Nanobody variants against the Veg protein

The target is the Veg protein: MAKSILEIKQELEGRVGQRVLVTAQAGRKRVAKHHGVLSKTYPAIFVVHVNEGQGQISRISYSYTDLLTQNISIDFEDEEAQA

The starting binder is a nanobody (VHH): DVQLVESGGGLVQAGGSLRLSCAASGFTFSDYYMYWGRQAPGKGREWVSGISTSGSSTAYASSVKGRFTISRDNAKNTLYLQMNNLKPEDTALYYCVKPRKPTIRFRPPPDDPLYWGQGTQVTVSS

In silico complex, binder last:
Amino acid sequence: MAKSILEIKQELEGRVGQRVLVTAQAGRKRVAKHHGVLSKTYPAIFVVHVNEGQGQISRISYSYTDLLTQNISIDFEDEEAQA
Amino acid sequence: DVQLVESGGGLVQAGGSLRLSCAASGFTFSDYYMYWGRQAPGKGREWVSGISTSGSSTAYASSVKGRFTISRDNAKNTLYLQMNNLKPEDTALYYCVKPRKPTIRFRPPPDDPLYWGQGTQVTVSS
């Protein structure tokens, strides 16, 4: 496993359960934004649970490579403690 | 308080090199993706480079790829930009950037409030 993919997987593993905003490129000048919870990591992908409203939950999977290539990005929405 | 202090700018001839530093304090430096940006006279801010928390992953604007190298030393809370083969169009105020919250993102969001320093001037003469 490349060091950069291992790093990203480890970063996500440490934040399972946190609220996230995933921003995905959806074409020229278009982005898709998904607010959800980082629910699980797997060797090649991770899963975000997105509340679609009216009690519906969608599960969306993403690859770690998509983060490296900047096809997607993740912002963690929970408050961080200061050092 | 979050504090970012850039240094290492100056006047250099085209083809020359400079190494910029950014001393960070007031937060856990190793928890954050960090970035370099620049602003040329009369232009808006431009993303230059980003780096992951450990430094193992990096990304660059196409205009600087192959010439600039971002790095970090987490033990010294310092971010670096090695700039080689400088061109007159690289003339700008260079600043380091901290995102508000932890992220996995090589480019800072264009509309989010960010922490950034006063910058260090790089001037490249022909």
């Amino acid at each position: 496993m490349a060091k950069s993919i291992l790093e990203i997987k480890q970063e996500l593993e440490g934040r399972v359960g946190q609220r996230v905003l995933v921003t995905a490129q959806a074409g020229r000048k278009r982005v898709a934004k998904h607010h959800g919870v980082l629910s699980k990591t797997y060797p090649a992908i991770f899963v975000v649970h997105v509340n679609e409203g009216q009690g519906q939950i969608s599960r969306i999977s993403y690859s770690y490579t998509d983060l490296l290539t900047q096809n997607i990005s993740i912002d963690f929405e929970d408050e961080e403690a200061q050092a | 308080d979050v504090q970012l202090v850039e240094s290492g700018g100056g006047l250099v001839q085209a083809g020359g090199s400079l190494r910029l530093s950014c001393a960070a304090s007031g937060f856990t430096f190793s928890d954050y993706y960090m970035y370099w940006g620049r602003q040329a006279p009369g232009k808006g801010r431009e993303w230059v480079s980003g780096i992951s928390t450990s430094g193992s992953s990096t990304a660059y604007a196409s205009s600087v790829k192959g010439r600039f190298t971002i790095s970090r030393d987490n033990a010294k809370n310092t971010l670096y930009l090695q700039m080689n083969n400088l061109k007159p169009e690289d003339t700008a105020l260079y600043y380091c950037v901290k995102p508000r919250k932890p992220t996995i993102r090589f480019r800072p969001p264009p509309d989010d409030p960010l922490y950034w320093g006063q910058g260090t001037q790089v001037t490249v003469s022909s």

The site combines a helical face of the target, including Glu7, Ile8, Glu11, Leu12, Leu67 and Leu68, with a strand from Ser73 to Phe76 and the acidic loop after it. In the starting binder, CDR2 residues Ser52, Thr53, Ser54 and Ser56 hydrogen-bond to target Glu7, while CDR3 residues Lys101 to Phe106 lie along the strand and its surroundings. Numbering is sequential along each chain and follows no antibody scheme.

All structures and changes in binding here are predictions, not measurements. Each trial makes one or more swaps in the best design so far.

How does K101F affect the thermodynamic favourability of binding? It is predicted to go down. In CDR3, Lys101 rests against target Glu77 and hydrogen-bonds to its backbone. Phenylalanine touches target Glu79 instead and offers neither a donor nor a positive charge, which probably suits this acidic loop less well. The starting design stays.

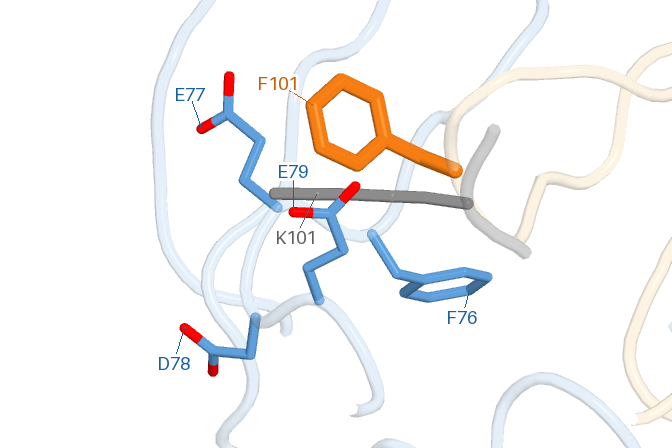
K101F beside target Phe76 to Glu79, with the old side chain gray, the new one orange and target residues blue. Only one of the repeated predictions is pictured each time, with dashes for its possible hydrogen bonds; the discussion ignores those that don't recur across predictions.

Were the binder to carry K101M/P102N, how would it fare? Likely worse, and the model gives no reliable pose. Methionine cannot make the lysine's hydrogen bond to target Glu77. Binder Pro102 lies against target Arg15 and Glu80 and shares a backbone hydrogen bond with Phe76, so asparagine may loosen a stretch that proline holds in shape. The swaps cannot be judged separately, and neither is kept.

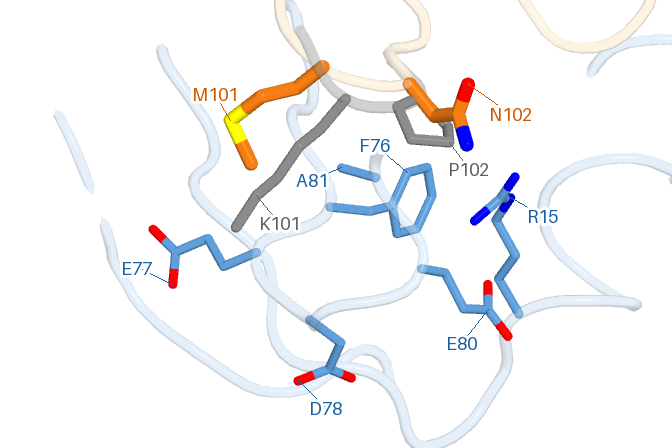
K101M/P102N among target residues including Arg15, Phe76, Glu77 and Glu80.

Gain, loss or no change from S54M/S57I? A large predicted gain. In CDR2, Ser57 only grazes the target, whereas Ile57 settles against target Ser4, Ile8 and Leu68, plausibly burying a largely nonpolar patch. Met54 gives up the serine's side-chain hydrogen bond to target Glu7, but keeps the backbone bond and lies along that glutamate. Neither swap is tested alone here, so the credit belongs to the pair, and both are carried forward.

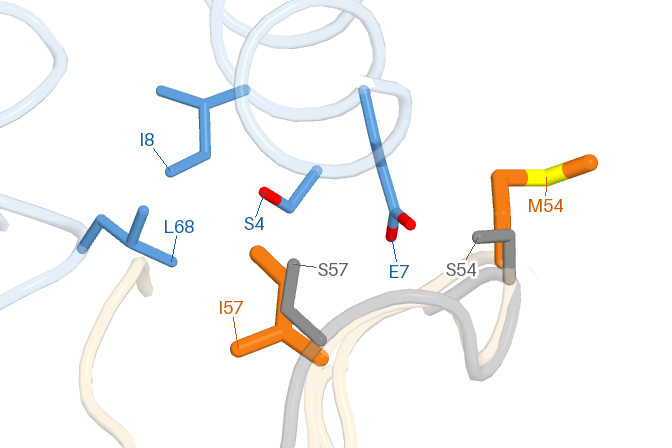
S54M/S57I with target Ser4, Glu7, Ile8 and Leu68.

Does Y32W/T53D raise binding? It doesn't; predicted binding falls sharply, with no trustworthy pose. Binder Thr53 hydrogen-bonds to target Glu7 and touches Glu11, so aspartate would put a negative charge beside both carboxylates. Repulsion is a reasonable inference, though the bulkier tryptophan may contribute in CDR1, where Tyr32 only brushes target Glu80. Both swaps are dropped.

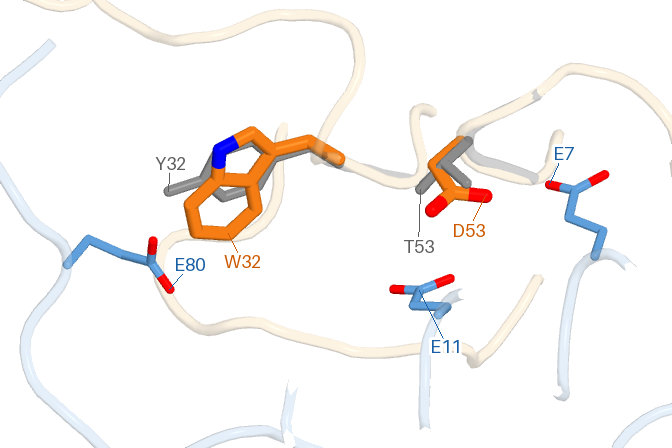
Y32W/T53D laid onto the earlier design's pose, with target Glu7, Glu11 and Glu80.

Is S52E/I104K worth making? Probably not; binding is predicted to fall steeply, and the binder cannot be placed with confidence. Its Ser52 hydrogen-bonds to target Glu7, which a glutamate would tend to repel. Its Ile104 nestles among target Leu12, Leu67 and Phe76, a hydrophobic pocket where a lysine's charge should be costly to bury. Either mismatch could explain the result, and the pair is set aside.

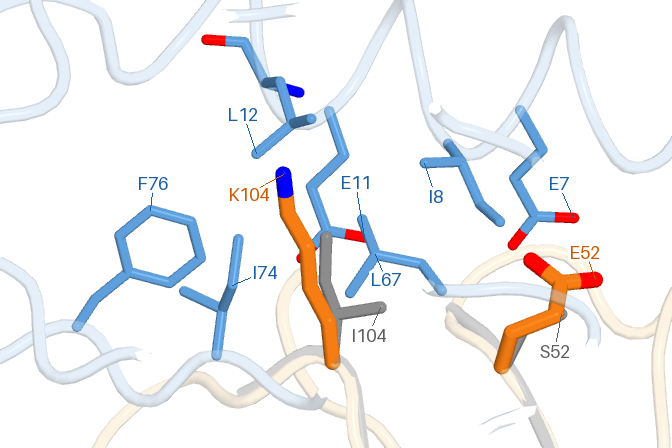
S52E/I104K laid onto the earlier design's pose, with target residues including Glu7, Leu12, Leu67 and Phe76.

Relative to the best design so far, is the S56N/P102Y variant a tighter or a looser binder? Looser, by prediction. Asn56 retains the serine's contact with target Lys3 and its hydrogen bonds to Glu7. Tyr102 keeps the backbone bond to target Phe76 and adds a hydrogen bond to Glu11, but leaves Glu80. Elsewhere, binder Tyr33 and Met54 gain contact with target Glu11 and Gln10 respectively, while binder Ile104 loses touch with Phe76. Poorer seating of CDR3 may outweigh the additions, but these mixed contacts do not settle the cause. Neither swap is kept.

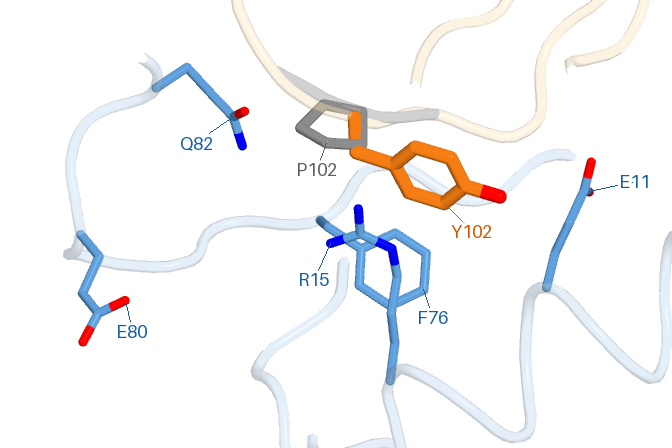
P102Y with target Glu11, Arg15, Phe76, Glu80 and Gln82.

What does S56D/I104F do to the favourability of binding? The computed favourability drops greatly, and no dependable pose emerges. Asp56 would bring a negative charge to target Glu7, where the serine makes a hydrogen bond. Phe104 remains hydrophobic, but its rigid ring may not fit the space that isoleucine fills beside target Leu67 and Phe76. The best design so far is unchanged.

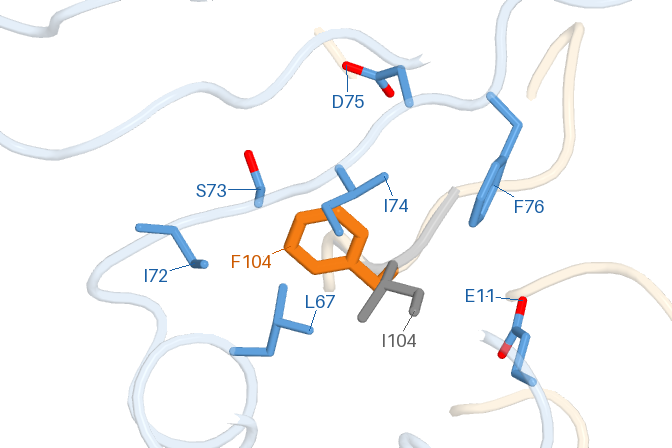
I104F laid onto the earlier design's pose, with target Glu11, Leu67 and Ile72 to Phe76.

How would a binder carrying D31T fare against the target? Its predicted binding is about on par with the best design so far. In CDR1, Asp31 sits near the like charge of target Glu80. Threonine removes that pairing but makes only glancing contact with target Glu11 and Arg15. Any repulsion at this edge of the interface seems to cost little, and the swap is not adopted.

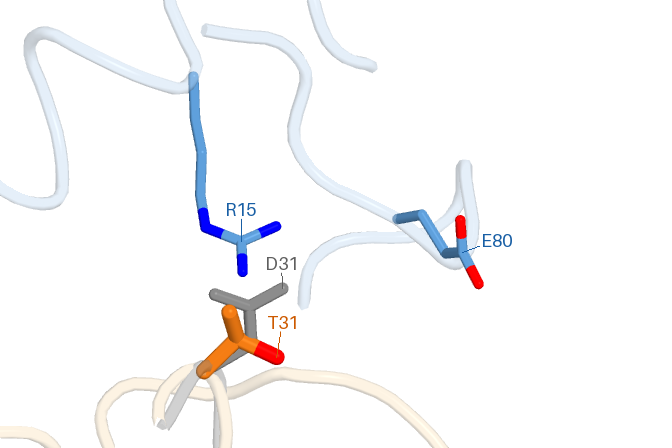
D31T with target Arg15 and Glu80.

Does D112A bring a gain, a loss or no change? A predicted gain. In CDR3, Asp112 lies close to target Asp75, and the alanine replacing it makes no lasting contact with the target. The benefit therefore probably comes from relieving repulsion, near an aspartate that also forms a salt bridge with binder Arg105. D112A is carried forward alongside S54M/S57I.

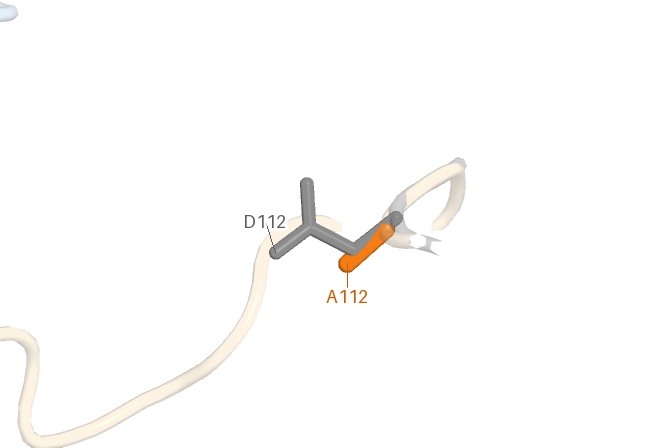
D112A, with no target residue close enough to be drawn.

Is binding raised by T53D/R105L? No; it is predicted to be far weaker, and the pose is uncertain. Binder Arg105 hydrogen-bonds to target Thr23 and Ser73 and pairs with the charge of Asp75, none of which a leucine side chain can do. Asp53 again faces target Glu7. Both swaps make the binder more negative against an acidic site, though their shares of the loss are unknown. Neither is retained.

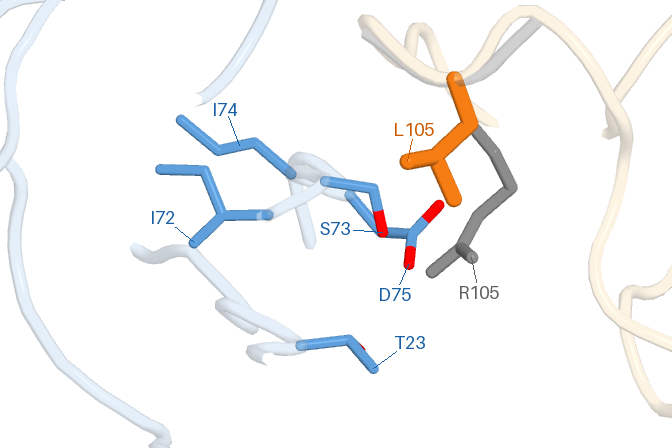
R105L laid onto the earlier design's pose, with target Thr23 and Ile72 to Asp75.

Would T53H/I104M be worthwhile? Probably not; binding is expected to fall. His53 keeps the backbone bond to target Glu7, but its side chain bonds to Glu11 instead. Met104 preserves the isoleucine's pocket contacts and also reaches target Ile8. Nearby, binder Arg105 gains packing against target Asp75, while binder Phe106 slips off Leu68. That slip or methionine's flexibility might matter, but the contacts give no clear explanation. The pair is dropped.

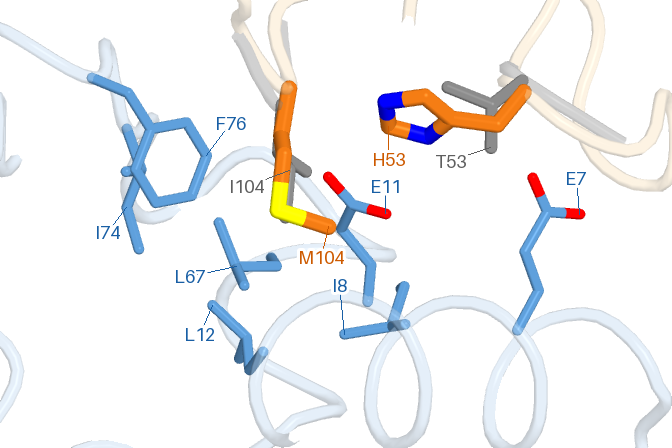
T53H/I104M with target residues including Glu7, Ile8, Glu11, Leu12, Leu67 and Phe76.

Does I104Y/F106N make a tighter or a looser binder? A much looser one in the model, and in a different pose. Tyr104 lies against target Arg15 and Phe76, away from Leu12 and Leu67, and its backbone pairs with Phe76 instead of Ile74. Asn106 trades the phenylalanine's contacts with target Leu68 and Gln70 for hydrogen bonds to Ile74 and Asp75. These polar contacts apparently cannot repay the lost hydrophobic burial, and neither swap is kept.

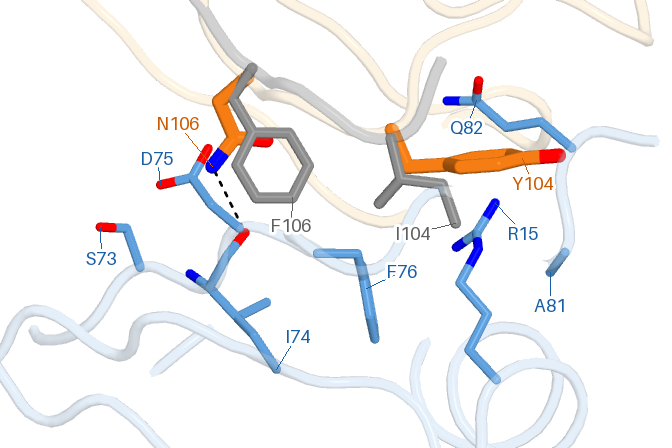
I104Y/F106N with the old binder laid onto the new pose, near target residues including Arg15 and Ile74 to Phe76.

How is the favourability of binding affected by I104W? It is predicted to go down steeply, leaving no convincing pose. This single swap isolates binder position 104, where isoleucine fits among target Glu11, Leu12, Leu67 and Phe76 while its backbone bonds to Ile74. Tryptophan is probably too large to allow both, which suggests that shape matters here as well as hydrophobicity. Ile104 stays.

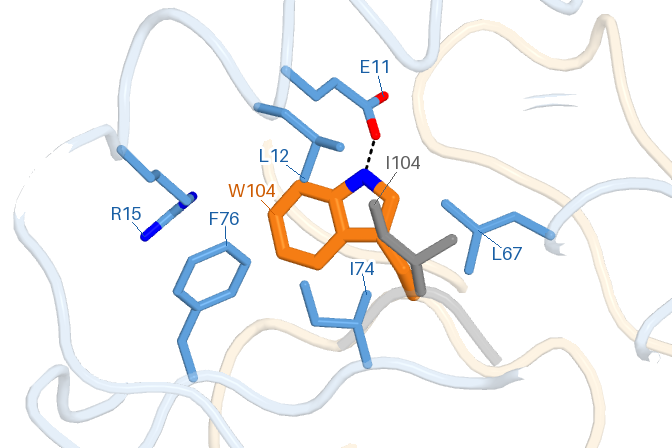
I104W with target Glu11, Leu12, Arg15, Leu67, Ile74 and Phe76.

Were the binder given S52Y/S56T, how would it compare with the best design so far? Likely far worse, with no well-defined pose predicted. Both binder serines hydrogen-bond to target Glu7, and Ser56 also touches Lys3. The replacements keep a hydroxyl, but tyrosine holds it much farther out and threonine adds a branch near the backbone. Crowding around Glu7 is a plausible cause, and both swaps are discarded.

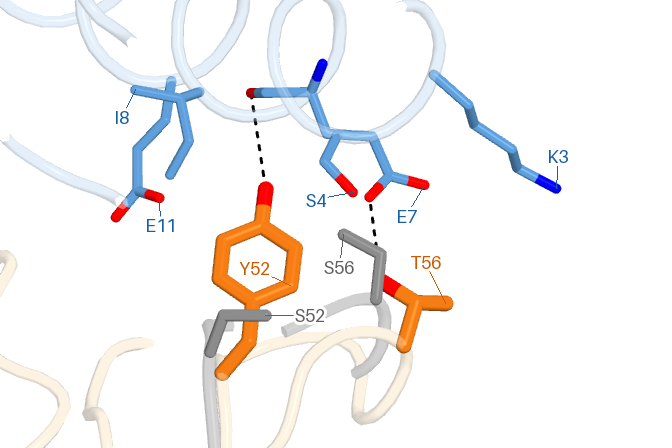
S52Y/S56T with target Lys3, Ser4, Glu7, Ile8 and Glu11.

Gain, loss or no change from Y33T/F106Y? A computed gain. In CDR1, Tyr33 by now only skims target Ile8 and Glu11, and Thr33 has no persistent contact. Tyr106 loses the phenylalanine's contact with target Leu68 but stays against Gln70 and bonds to it through the binder's backbone. The backbone of binder Ile104 also gains a bond to Gln70, and binder Thr103 comes against target Asp75. CDR3 may be better seated, though neither swap can be credited alone. Both are carried forward.

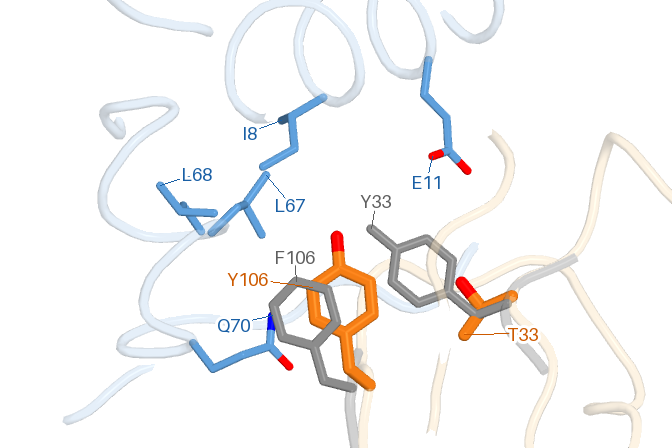
Y33T/F106Y with target Ile8, Glu11, Leu67, Leu68 and Gln70.

Does I104E strengthen binding? It doesn't; a large loss is predicted, and no pose can be trusted. Glutamate would bring a carboxylate into the pocket lined by target Leu12, Leu67 and Phe76, next to the like charge of Glu11. Losing nonpolar packing while burying a charge probably accounts for the result. Ile104 again stays.

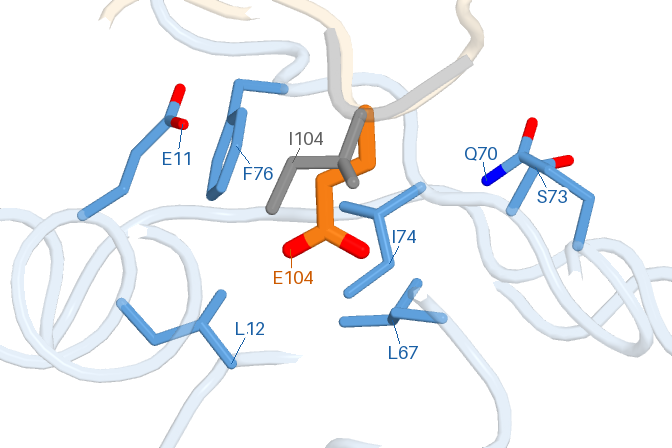
I104E laid onto the earlier design's pose, with target residues including Glu11, Leu12, Leu67 and Phe76.

Is there anything to gain from T53H/K101R? Not for binding; little change is expected. Arg101 preserves the lysine's hydrogen bond to the backbone of target Glu77 and the salt bridge it now makes with Glu79, and also touches Phe76. His53 loses the threonine's side-chain bonds to target Glu7 and Glu11, but rests against both and keeps the backbone bond to Glu7. Each swap may be tolerated, or their effects may cancel. Neither is adopted.

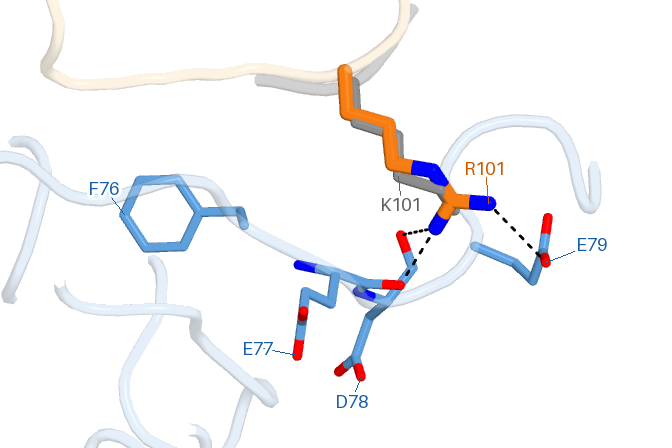
K101R with target Phe76 to Glu79.

Compared with the best design so far, is M54S/S56I tighter or looser? Far looser, by prediction. Returning binder position 54 to serine restores a side-chain hydrogen bond to target Glu7. Ile56, however, loses both backbone and side-chain bonding to Glu7 and simply leans on target Lys3 and Ser4. The bonds from binder Thr53 to target Glu11 and from binder Ile104 to target Gln70 also disappear. A disrupted grip on Glu7 is a likely cause, though losing Met54 may contribute, and the pair is dropped.

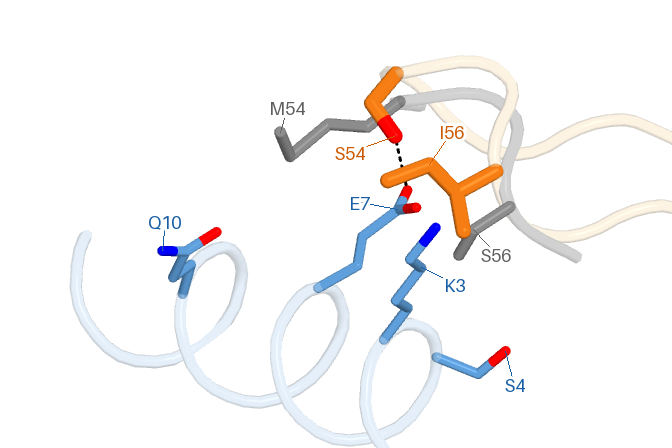
M54S/S56I with target Lys3, Ser4, Glu7 and Gln10.

What happens to the favourability of binding with M54Y/I57W? It falls a long way in the prediction. Tyr54 meets target Glu7 much as methionine does, but Trp57 only brushes Ser4 and Leu68 and no longer reaches Ile8. Binder Thr53 loses its bond to target Glu11, and binder Ile104 and Tyr106 lose theirs to Gln70. New contacts from binder Ser56 to target Ser4 and binder Lys101 to target Phe76 do not appear to compensate. The added bulk may shift the whole binder, and neither swap is kept.

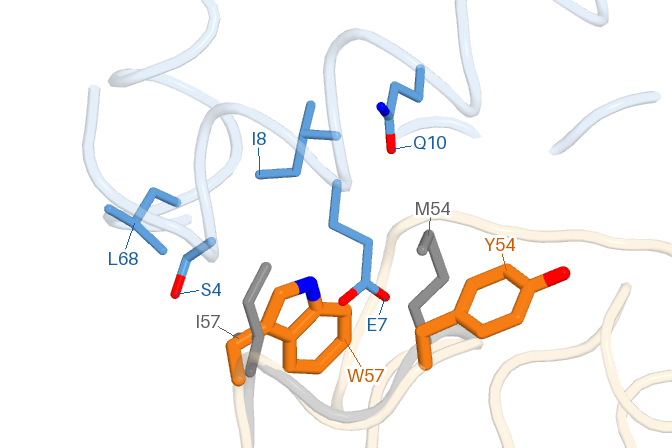
M54Y/I57W with target Ser4, Glu7, Ile8, Gln10 and Leu68.

The best design overall carries Y33T/S54M/S57I/F106Y/D112A. It is predicted to bind far better than the start, and its interface is modelled with confidence.

Its sequence is: DVQLVESGGGLVQAGGSLRLSCAASGFTFSDYTMYWGRQAPGKGREWVSGISTMGSITAYASSVKGRFTISRDNAKNTLYLQMNNLKPEDTALYYCVKPRKPTIRYRPPPDAPLYWGQGTQVTVSS

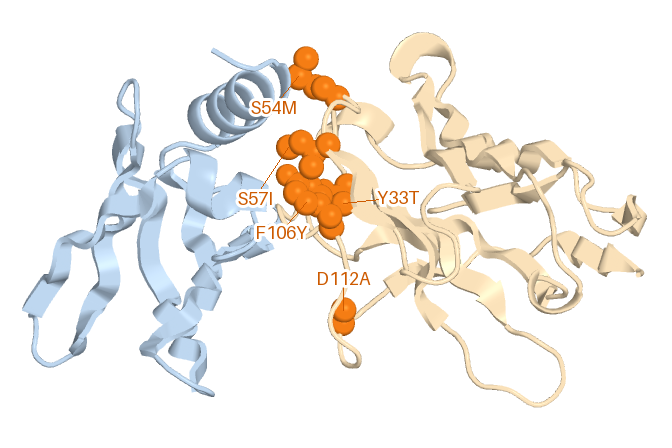
The whole final complex, with the target pale blue, the binder pale orange and the side chains that differ from the start as orange spheres.

Against this target, the predictions favor a binder whose CDR2 surrounds target Glu7 with small, neutral hydrogen-bonding side chains, as Ser52, Thr53 and Ser56 do. They also favor Met54 together with Ile57, whose branched aliphatic side chain covers target Ser4, Ile8 and Leu68.

In CDR3, they favor isoleucine at 104, filling the pocket of target Leu12, Leu67 and Phe76, with the backbones of binder Pro102 and Ile104 bonded to the target strand. Positive side chains suit the flanks: lysine or perhaps arginine at 101 for target Glu77 and Glu79, and arginine at 105 for target Asp75, which binder Thr103 also bonds to. Tyrosine at 106, against target Gln70, is favored in combination with binder Thr33, and neutral alanine is preferred to aspartate at 112.

The clearest things to avoid are an acidic or very bulky residue at binder position 104 and phenylalanine in place of the lysine at 101. Paired swaps also argue against acids facing target Glu7, large rings at binder positions 52 and 57, and the loss of binder Pro102 or Arg105. Extra contacts alone do not reliably improve predicted binding; side chains that match the site in size and charge are the better guide.